# Mutating a nanobody against Rickettsia bellii A1I_04385

The target was the UPF0235 protein A1I_04385 from Rickettsia bellii.

Target sequence: MKFFVYNPLLKTASLNIKVKAAAKSNDIKEFIIINDVLHLKLSIKAHAQQGKANEEIINFLAKEWQLLRSNLEITKGHTNSLKTILIKNIDEEYLNLILKPYIK

Starting nanobody, numbered sequentially rather than by an antibody scheme: QVQLQESGGGLVQAGGSLRLSCTTSGFPFSFFSFSWFRQAPGEEREFVGEISSKGGSARYADSVKGRFTISRDNAKNTFYLQMNSLKTEDTAVYYCARAYFGVSSSREENHDPWGQGTQVTVSS

Here is the predicted structure of the unmutated complex.
Amino acid sequence: MKFFVYNPLLKTASLNIKVKAAAKSNDIKEFIIINDVLHLKLSIKAHAQQGKANEEIINFLAKEWQLLRSNLEITKGHTNSLKTILIKNIDEEYLNLILKPYIK
Amino acid sequence: QVQLQESGGGLVQAGGSLRLSCTTSGFPFSFFSFSWFRQAPGEEREFVGEISSKGGSARYADSVKGRFTISRDNAKNTFYLQMNSLKTEDTAVYYCARAYFGVSSSREENHDPWGQGTQVTVSS
């Protein structure tokens, strides 16, 4: 079971997340299993109104992981708490390093 | 916490040389590109040069090309600016900055965090 799917040719990764909107703080939690797929749990202060939570997710993750914001994109689940993030221009080794604290 | 700190600034005569260091902590140094910027009084912050994470190659603003050299030491989490043939126009506060992961850019907004700056004064 993989924490993300990496494409070494394109240098991209797909990461599944589970988002709690309207939370008290922006936080990255741990990986959990939903339908046999690993999801990184997030809490986000923005409410689940169209676009606001998604924008805050991208801004928050970019800052936390020290990535350029335009290299992050939600590709699935724009209106769903279960979302897929595409991370562009990323090394697998760096992504493994920054995700390690969230692996139990 | 992520930190960058410049050192090695000072007063030097025109034609002289000076070497700046940027010591870093709190992040995996070898994955990142780094830049030097400078700001003279009353002017905007100006790109000086960048040292790449990939292969350690460097690039420079036209105004310093051939006179300045950037290098890095991944073992010491430090990168350097060697300034030769200094001119009075090189007088400025010099800043080191980290580029965002995977970014090569001369633009200020593509860098975070920044050092506090070190003064270089070139006297005639």

Every structure and binding outcome described here was computed, not measured.

## 1. S30->G + A58->T

Carrying S30->G + A58->T, the binder was predicted to bind about as well as the starting design, which remained the running best. Neither position 30 in CDR1 nor 58 in CDR2 touched the target consistently, before or after. Elsewhere, binder R98 and Y100 stopped packing against target Q66 and L68, respectively, and binder K54 approached the like-charged target K11, with no evident net cost.

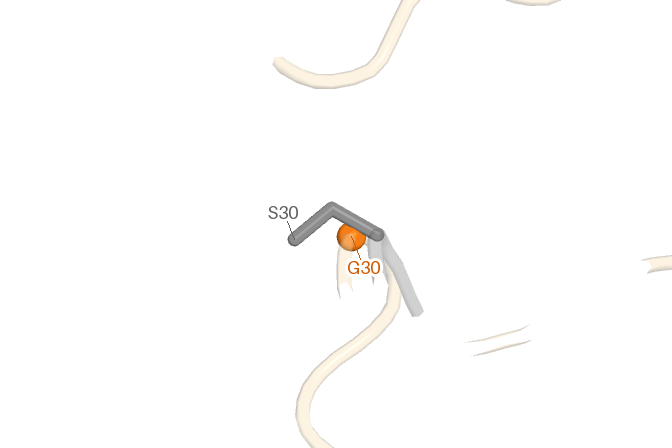
The S30->G site, with no target residue near enough to draw; close-ups show the old side chain in gray, the new one in orange and target residues in blue. Dashes in these pictures mark polar contacts in a single prediction; the text goes by what most predictions agree on, which may be fewer bonds.

## 2. Y100->M + F101->W

Adding Y100->M + F101->W was expected to weaken binding, and the pair was dropped. In the binder's CDR3, Y100 had rested against target L68, while F101 had made a backbone-to-backbone hydrogen bond with target Q66 and contacted L67, I90, D91 and Y94. The variant could not be placed reliably on the target, so neither mutation could be singled out.

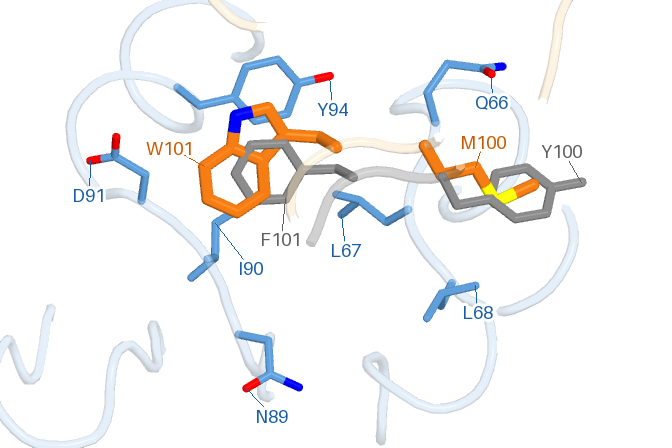
Y100->M + F101->W beside target Q66, L67, L68 and Y94.

## 3. F101->P + N110->D

With F101->P + N110->D, the modelled binder gripped the target better and became the running best. Binder P101 kept the contacts with target L67 and Y94 but gave up I90, D91 and the hydrogen bond to Q66; proline has no backbone NH to donate. Binder F32 and R98 also stopped packing against Q66. Position 110 in CDR3 only grazed target L68 with either side chain. These losses did not explain the gain, though a smaller residue may have fitted position 101 more comfortably.

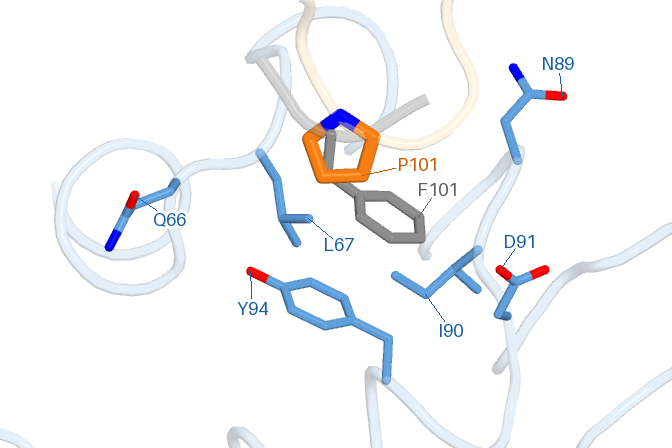
F101->P with target Q66, L67, I90, D91 and Y94.

## 4. P101->V

Once P101->V was made, predicted recognition of the target improved slightly, and the variant became the running best. Binder V101 still lay against target L67 and Y94, and the backbone hydrogen bond with Q66 returned, as did packing of binder F32 and R98 against Q66. Valine plausibly helped by restoring a backbone NH while staying compact.

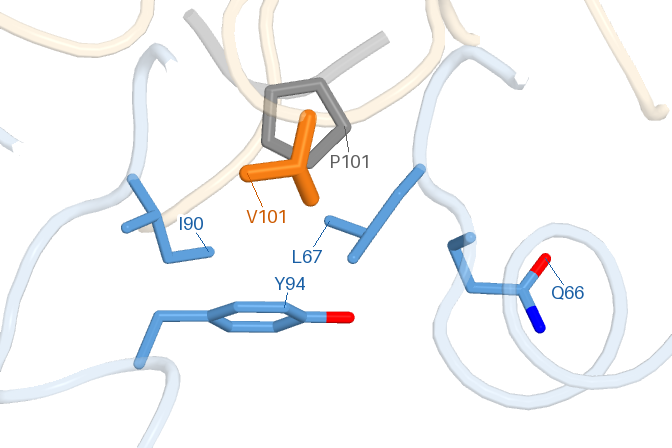
P101->V next to target Q66, L67, I90 and Y94.

## 5. S33->P + S53->P + S106->P + D110->Y

When S33->P + S53->P + S106->P + D110->Y was introduced, the computed verdict for binding was impairment, and the running best stood. Binder Y110 packed against target L68, which aspartate had only brushed. Binder Y100 lost its contact with target Q66, and binder K54 was no longer near target K11. The proline sites, one in each CDR, had no lasting target contact before or after, so any harm from them was probably indirect, through restricted loop shapes.

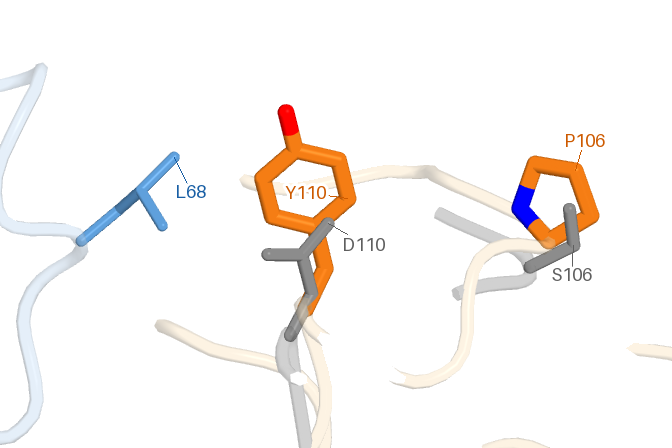
D110->Y and S106->P, shown with target L68.

## 6. F32->H + S33->V + Y100->G + V101->Y

Predicted binding with F32->H + S33->V + Y100->G + V101->Y worsened sharply, and the set was discarded. No dependable complex emerged. Binder S33 had made no regular contact, but F32 had touched target Q66 and Y94, Y100 had covered the target loop from Q66 to L68, and V101 had met L67 and Y94. Lost aromatic packing and added bulk at 101 were both plausible causes.

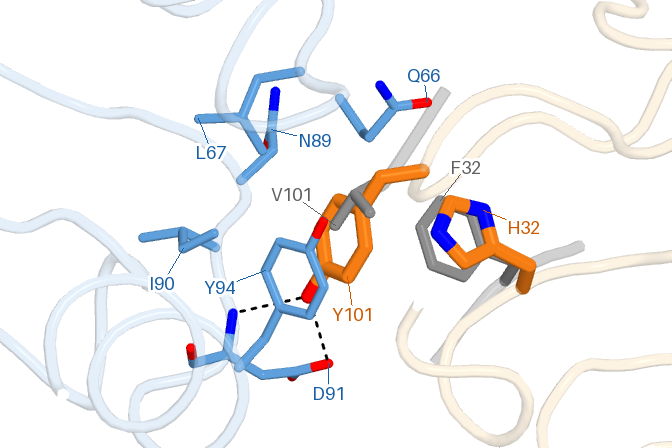
V101->Y and F32->H near target Q66, L67, D91 and Y94.

## 7. F34->M + A58->T + S106->P + D110->Y

Carrying F34->M + A58->T + S106->P + D110->Y, the binder improved on the running best in predicted binding and replaced it. Positions 34, 58 and 106 had no persistent target contact in either form. Binder Y110 again packed against target L68, a reasonable match of aromatic ring and hydrophobic side chain.

Variant 5 had shared S106->P + D110->Y and the same contact changes, so contacts did not explain the opposite outcomes. Its prolines at 33 and 53 may have hurt, or F34->M + A58->T may have helped here.

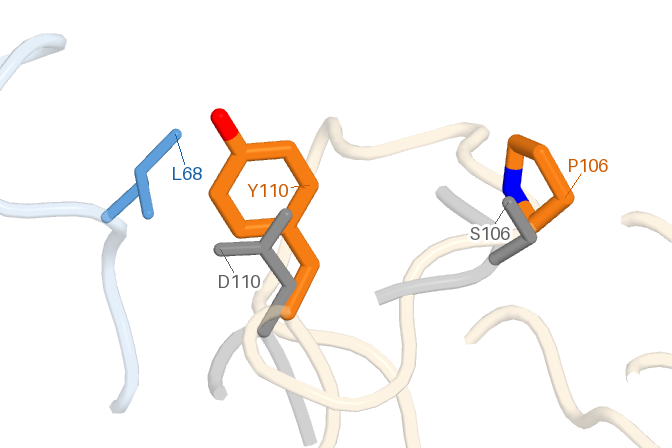
Target L68 with the binder mutations D110->Y and S106->P.

## 8. M34->Y + S53->P + V101->F + Y110->N

Adding M34->Y + S53->P + V101->F + Y110->N was expected to make binding much weaker, and none was kept. Binder F101 retained valine's contacts and added target I90 and D91. Binder F27 gained target Y94 and I98, and binder R98 hydrogen-bonded to target Q66. However, N110 only skimmed target L68, while positions 34 and 53 still made no steady contact. The added contacts evidently did not compensate for whatever the combination cost.

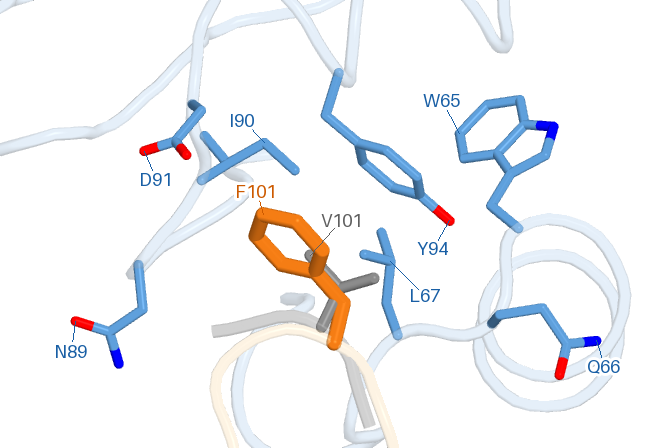
V101->F among target Q66, L67, I90, D91 and Y94.

## 9. V101->W

With V101->W, the modelled binder gripped the target far worse, and valine stayed. Binder V101 had bonded to the backbone of target Q66 and touched both L67 in that loop and Y94 in a helix. The tryptophan variant had no trustworthy placement, suggesting that its double ring was too large for this junction.

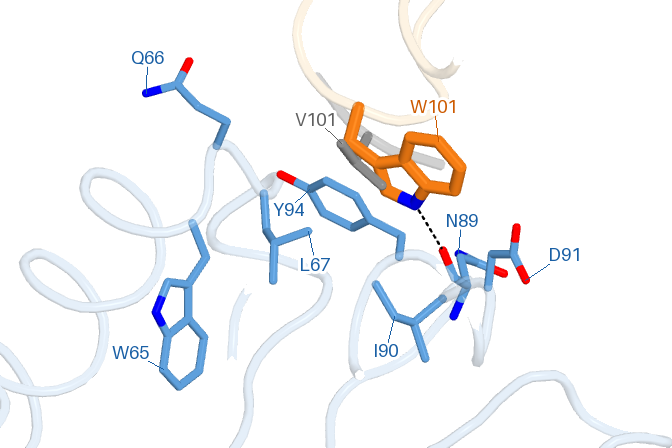
V101->W with target W65, Q66, L67 and Y94.

## 10. V101->F

Once V101->F was made, predicted recognition deteriorated, so the running best was unchanged. Binder F101 kept valine's contacts and reached target I90 and D91. Binder R98 and the G102 backbone gained hydrogen bonds to target Q66 and N89, respectively. Meanwhile, binder F31 lost target L97, and binder Y100 exchanged target L67 and L68 for Q66. The ring appeared to win its contacts at the expense of its neighbours' hydrophobic packing.

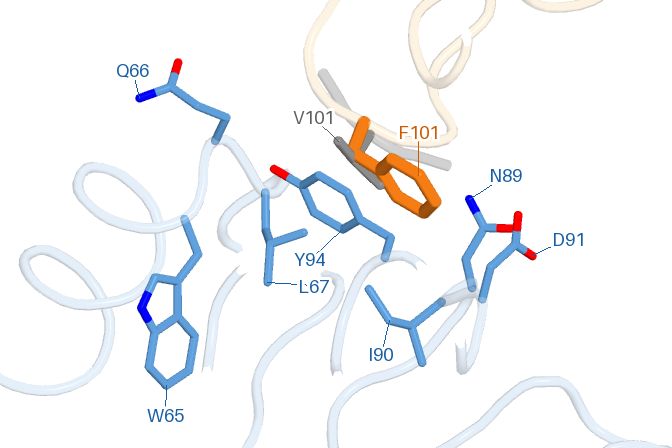
V101->F alongside target Q66, L67, N89, I90, D91 and Y94.

## 11. F31->W

When F31->W was introduced, the computed verdict was severe impairment, and it was rejected. Binder F31 in CDR1 had lain against E93, Y94 and L97 on the target helix. With tryptophan, the binding arrangement became uncertain. Aromatic character alone was apparently insufficient, and ring size or shape probably mattered.

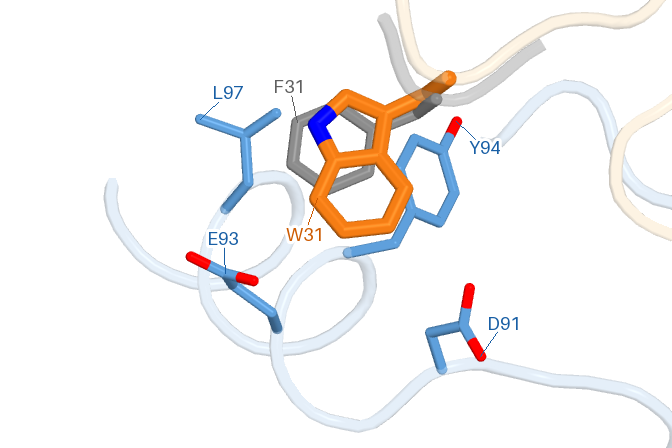
F31->W by target D91, E93, Y94 and L97.

## 12. G102->H

Predicted binding with G102->H worsened greatly, and glycine was retained. Binder G102 had scarcely reached target N89, whereas histidine packed against N89 and D91 and hydrogen-bonded to D91. Binder D112 also gained a salt bridge with target K63, but binder Y100 lost target L67. The contacts alone did not account for so large a drop; glycine may have allowed a CDR3 backbone shape that histidine strained.

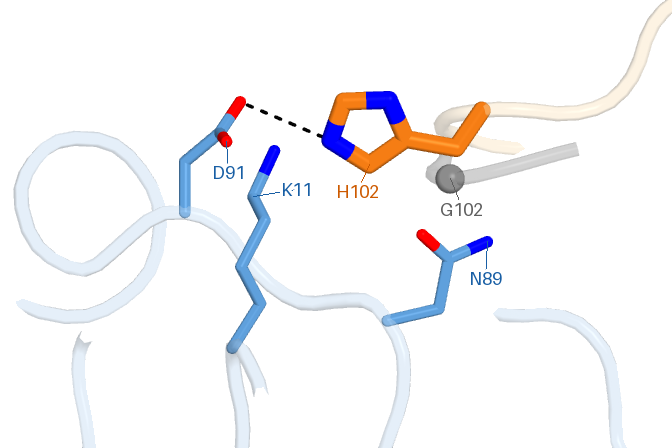
G102->H with target K11, N89 and D91.

## 13. P28->Y + F31->R + Y100->G + V103->W

Carrying P28->Y + F31->R + Y100->G + V103->W, the binder was predicted to be greatly impaired relative to the running best, and was set aside. Binder P28 and F31 had both contacted target L97, while Y100 and V103 had both contacted target L68. No reliable arrangement replaced these contacts, perhaps because both hydrophobic patches were disturbed together.

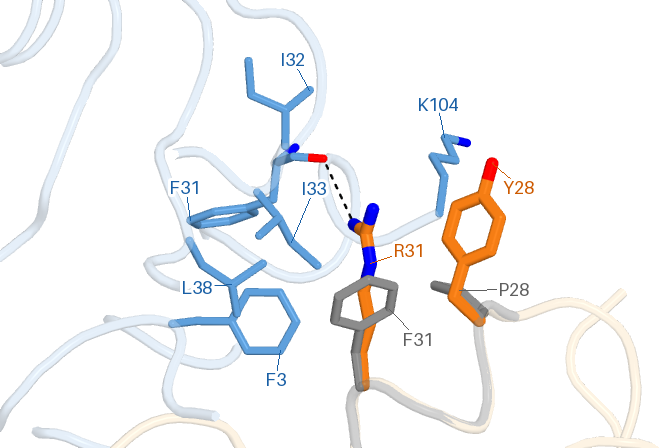
Binder mutations F31->R and P28->Y, with the old binder laid onto the new pose, near the target's own F3, F31, I32, I33, L38 and K104.

## 14. V101->S

Adding V101->S was expected to make little difference to binding, so valine remained. Binder S101 kept the backbone hydrogen bond to target Q66 and the contact with Y94, but lost L67. Binder F31 picked up target D91, and binder R98 hydrogen-bonded to Q66. Small size therefore seemed more important at 101 than hydrophobicity.

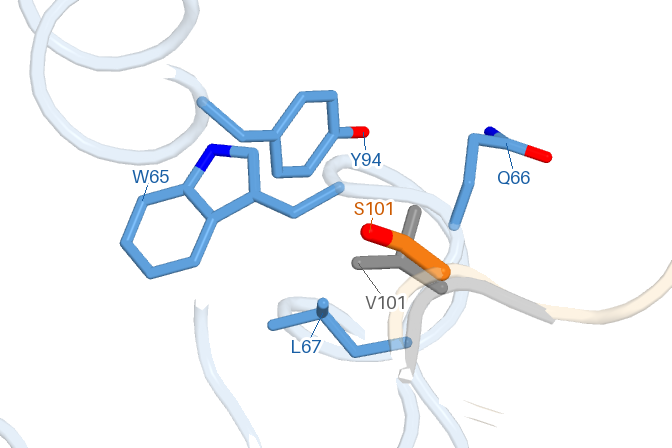
V101->S beside target W65, Q66, L67 and Y94.

## 15. F31->L

With F31->L, the modelled binder gripped the target far worse, and phenylalanine stayed. Binder F31 had covered target E93, Y94 and L97, while the leucine variant gave no credible complex. Together with the tryptophan result, this suggested that the helix favored a flat ring of phenylalanine's size.

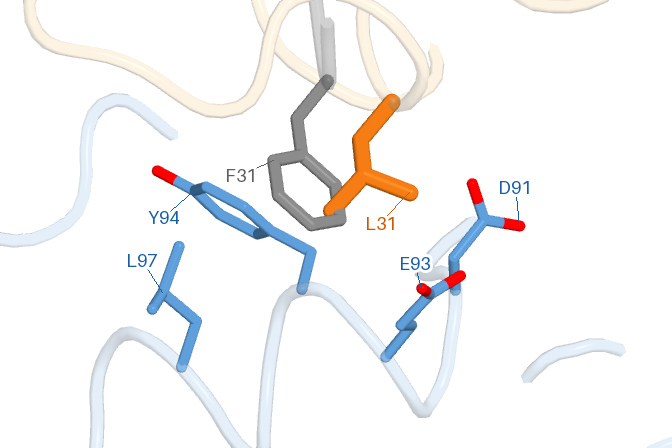
F31->L near target D91, E93, Y94 and L97.

## The final design and what the predictions favored

Variant 7 was the overall best, differing from the start by F34->M + A58->T + F101->V + S106->P + N110->Y. Its predicted binding was far better than the starting design's, with moderate confidence in the modelled interface.

Final sequence: QVQLQESGGGLVQAGGSLRLSCTTSGFPFSFFSMSWFRQAPGEEREFVGEISSKGGSTRYADSVKGRFTISRDNAKNTFYLQMNSLKTEDTAVYYCARAYVGVSSPREEYHDPWGQGTQVTVSS

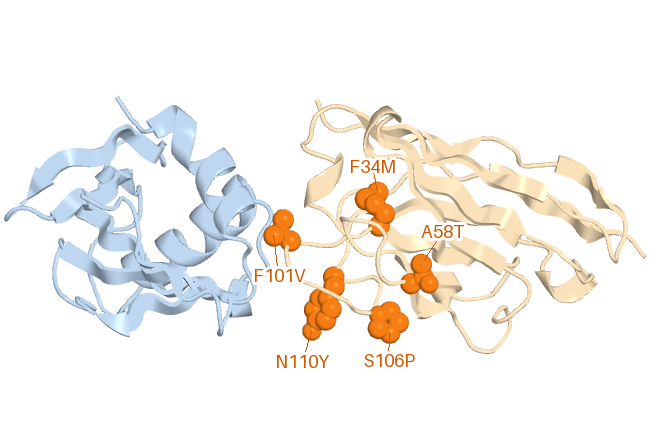
The whole final complex, with the target in pale blue, the binder in pale orange and side chains that differ from the start as orange spheres.

The predictions favored a binder that covered two neighbouring target surfaces with largely hydrophobic side chains. On the helix bearing E93, Y94 and L97, they favored phenylalanine at binder position 31, flanked by P28 and F32. On the Q66 to L68 loop, binder Y100, V103 and Y110 gathered around L68, although none of these three was tested alone.

Between those surfaces, the predictions favored a small residue at binder position 101, valine or serine, able to hydrogen-bond to the backbone of target Q66, followed by glycine at 102. They argued against aromatic bulk at 101, histidine at 102, and leucine or tryptophan at 31. Prolines at 33 and 53 were suspect only from combined mutations. Extra contacts were a poor trade when they displaced existing packing against the target's leucines.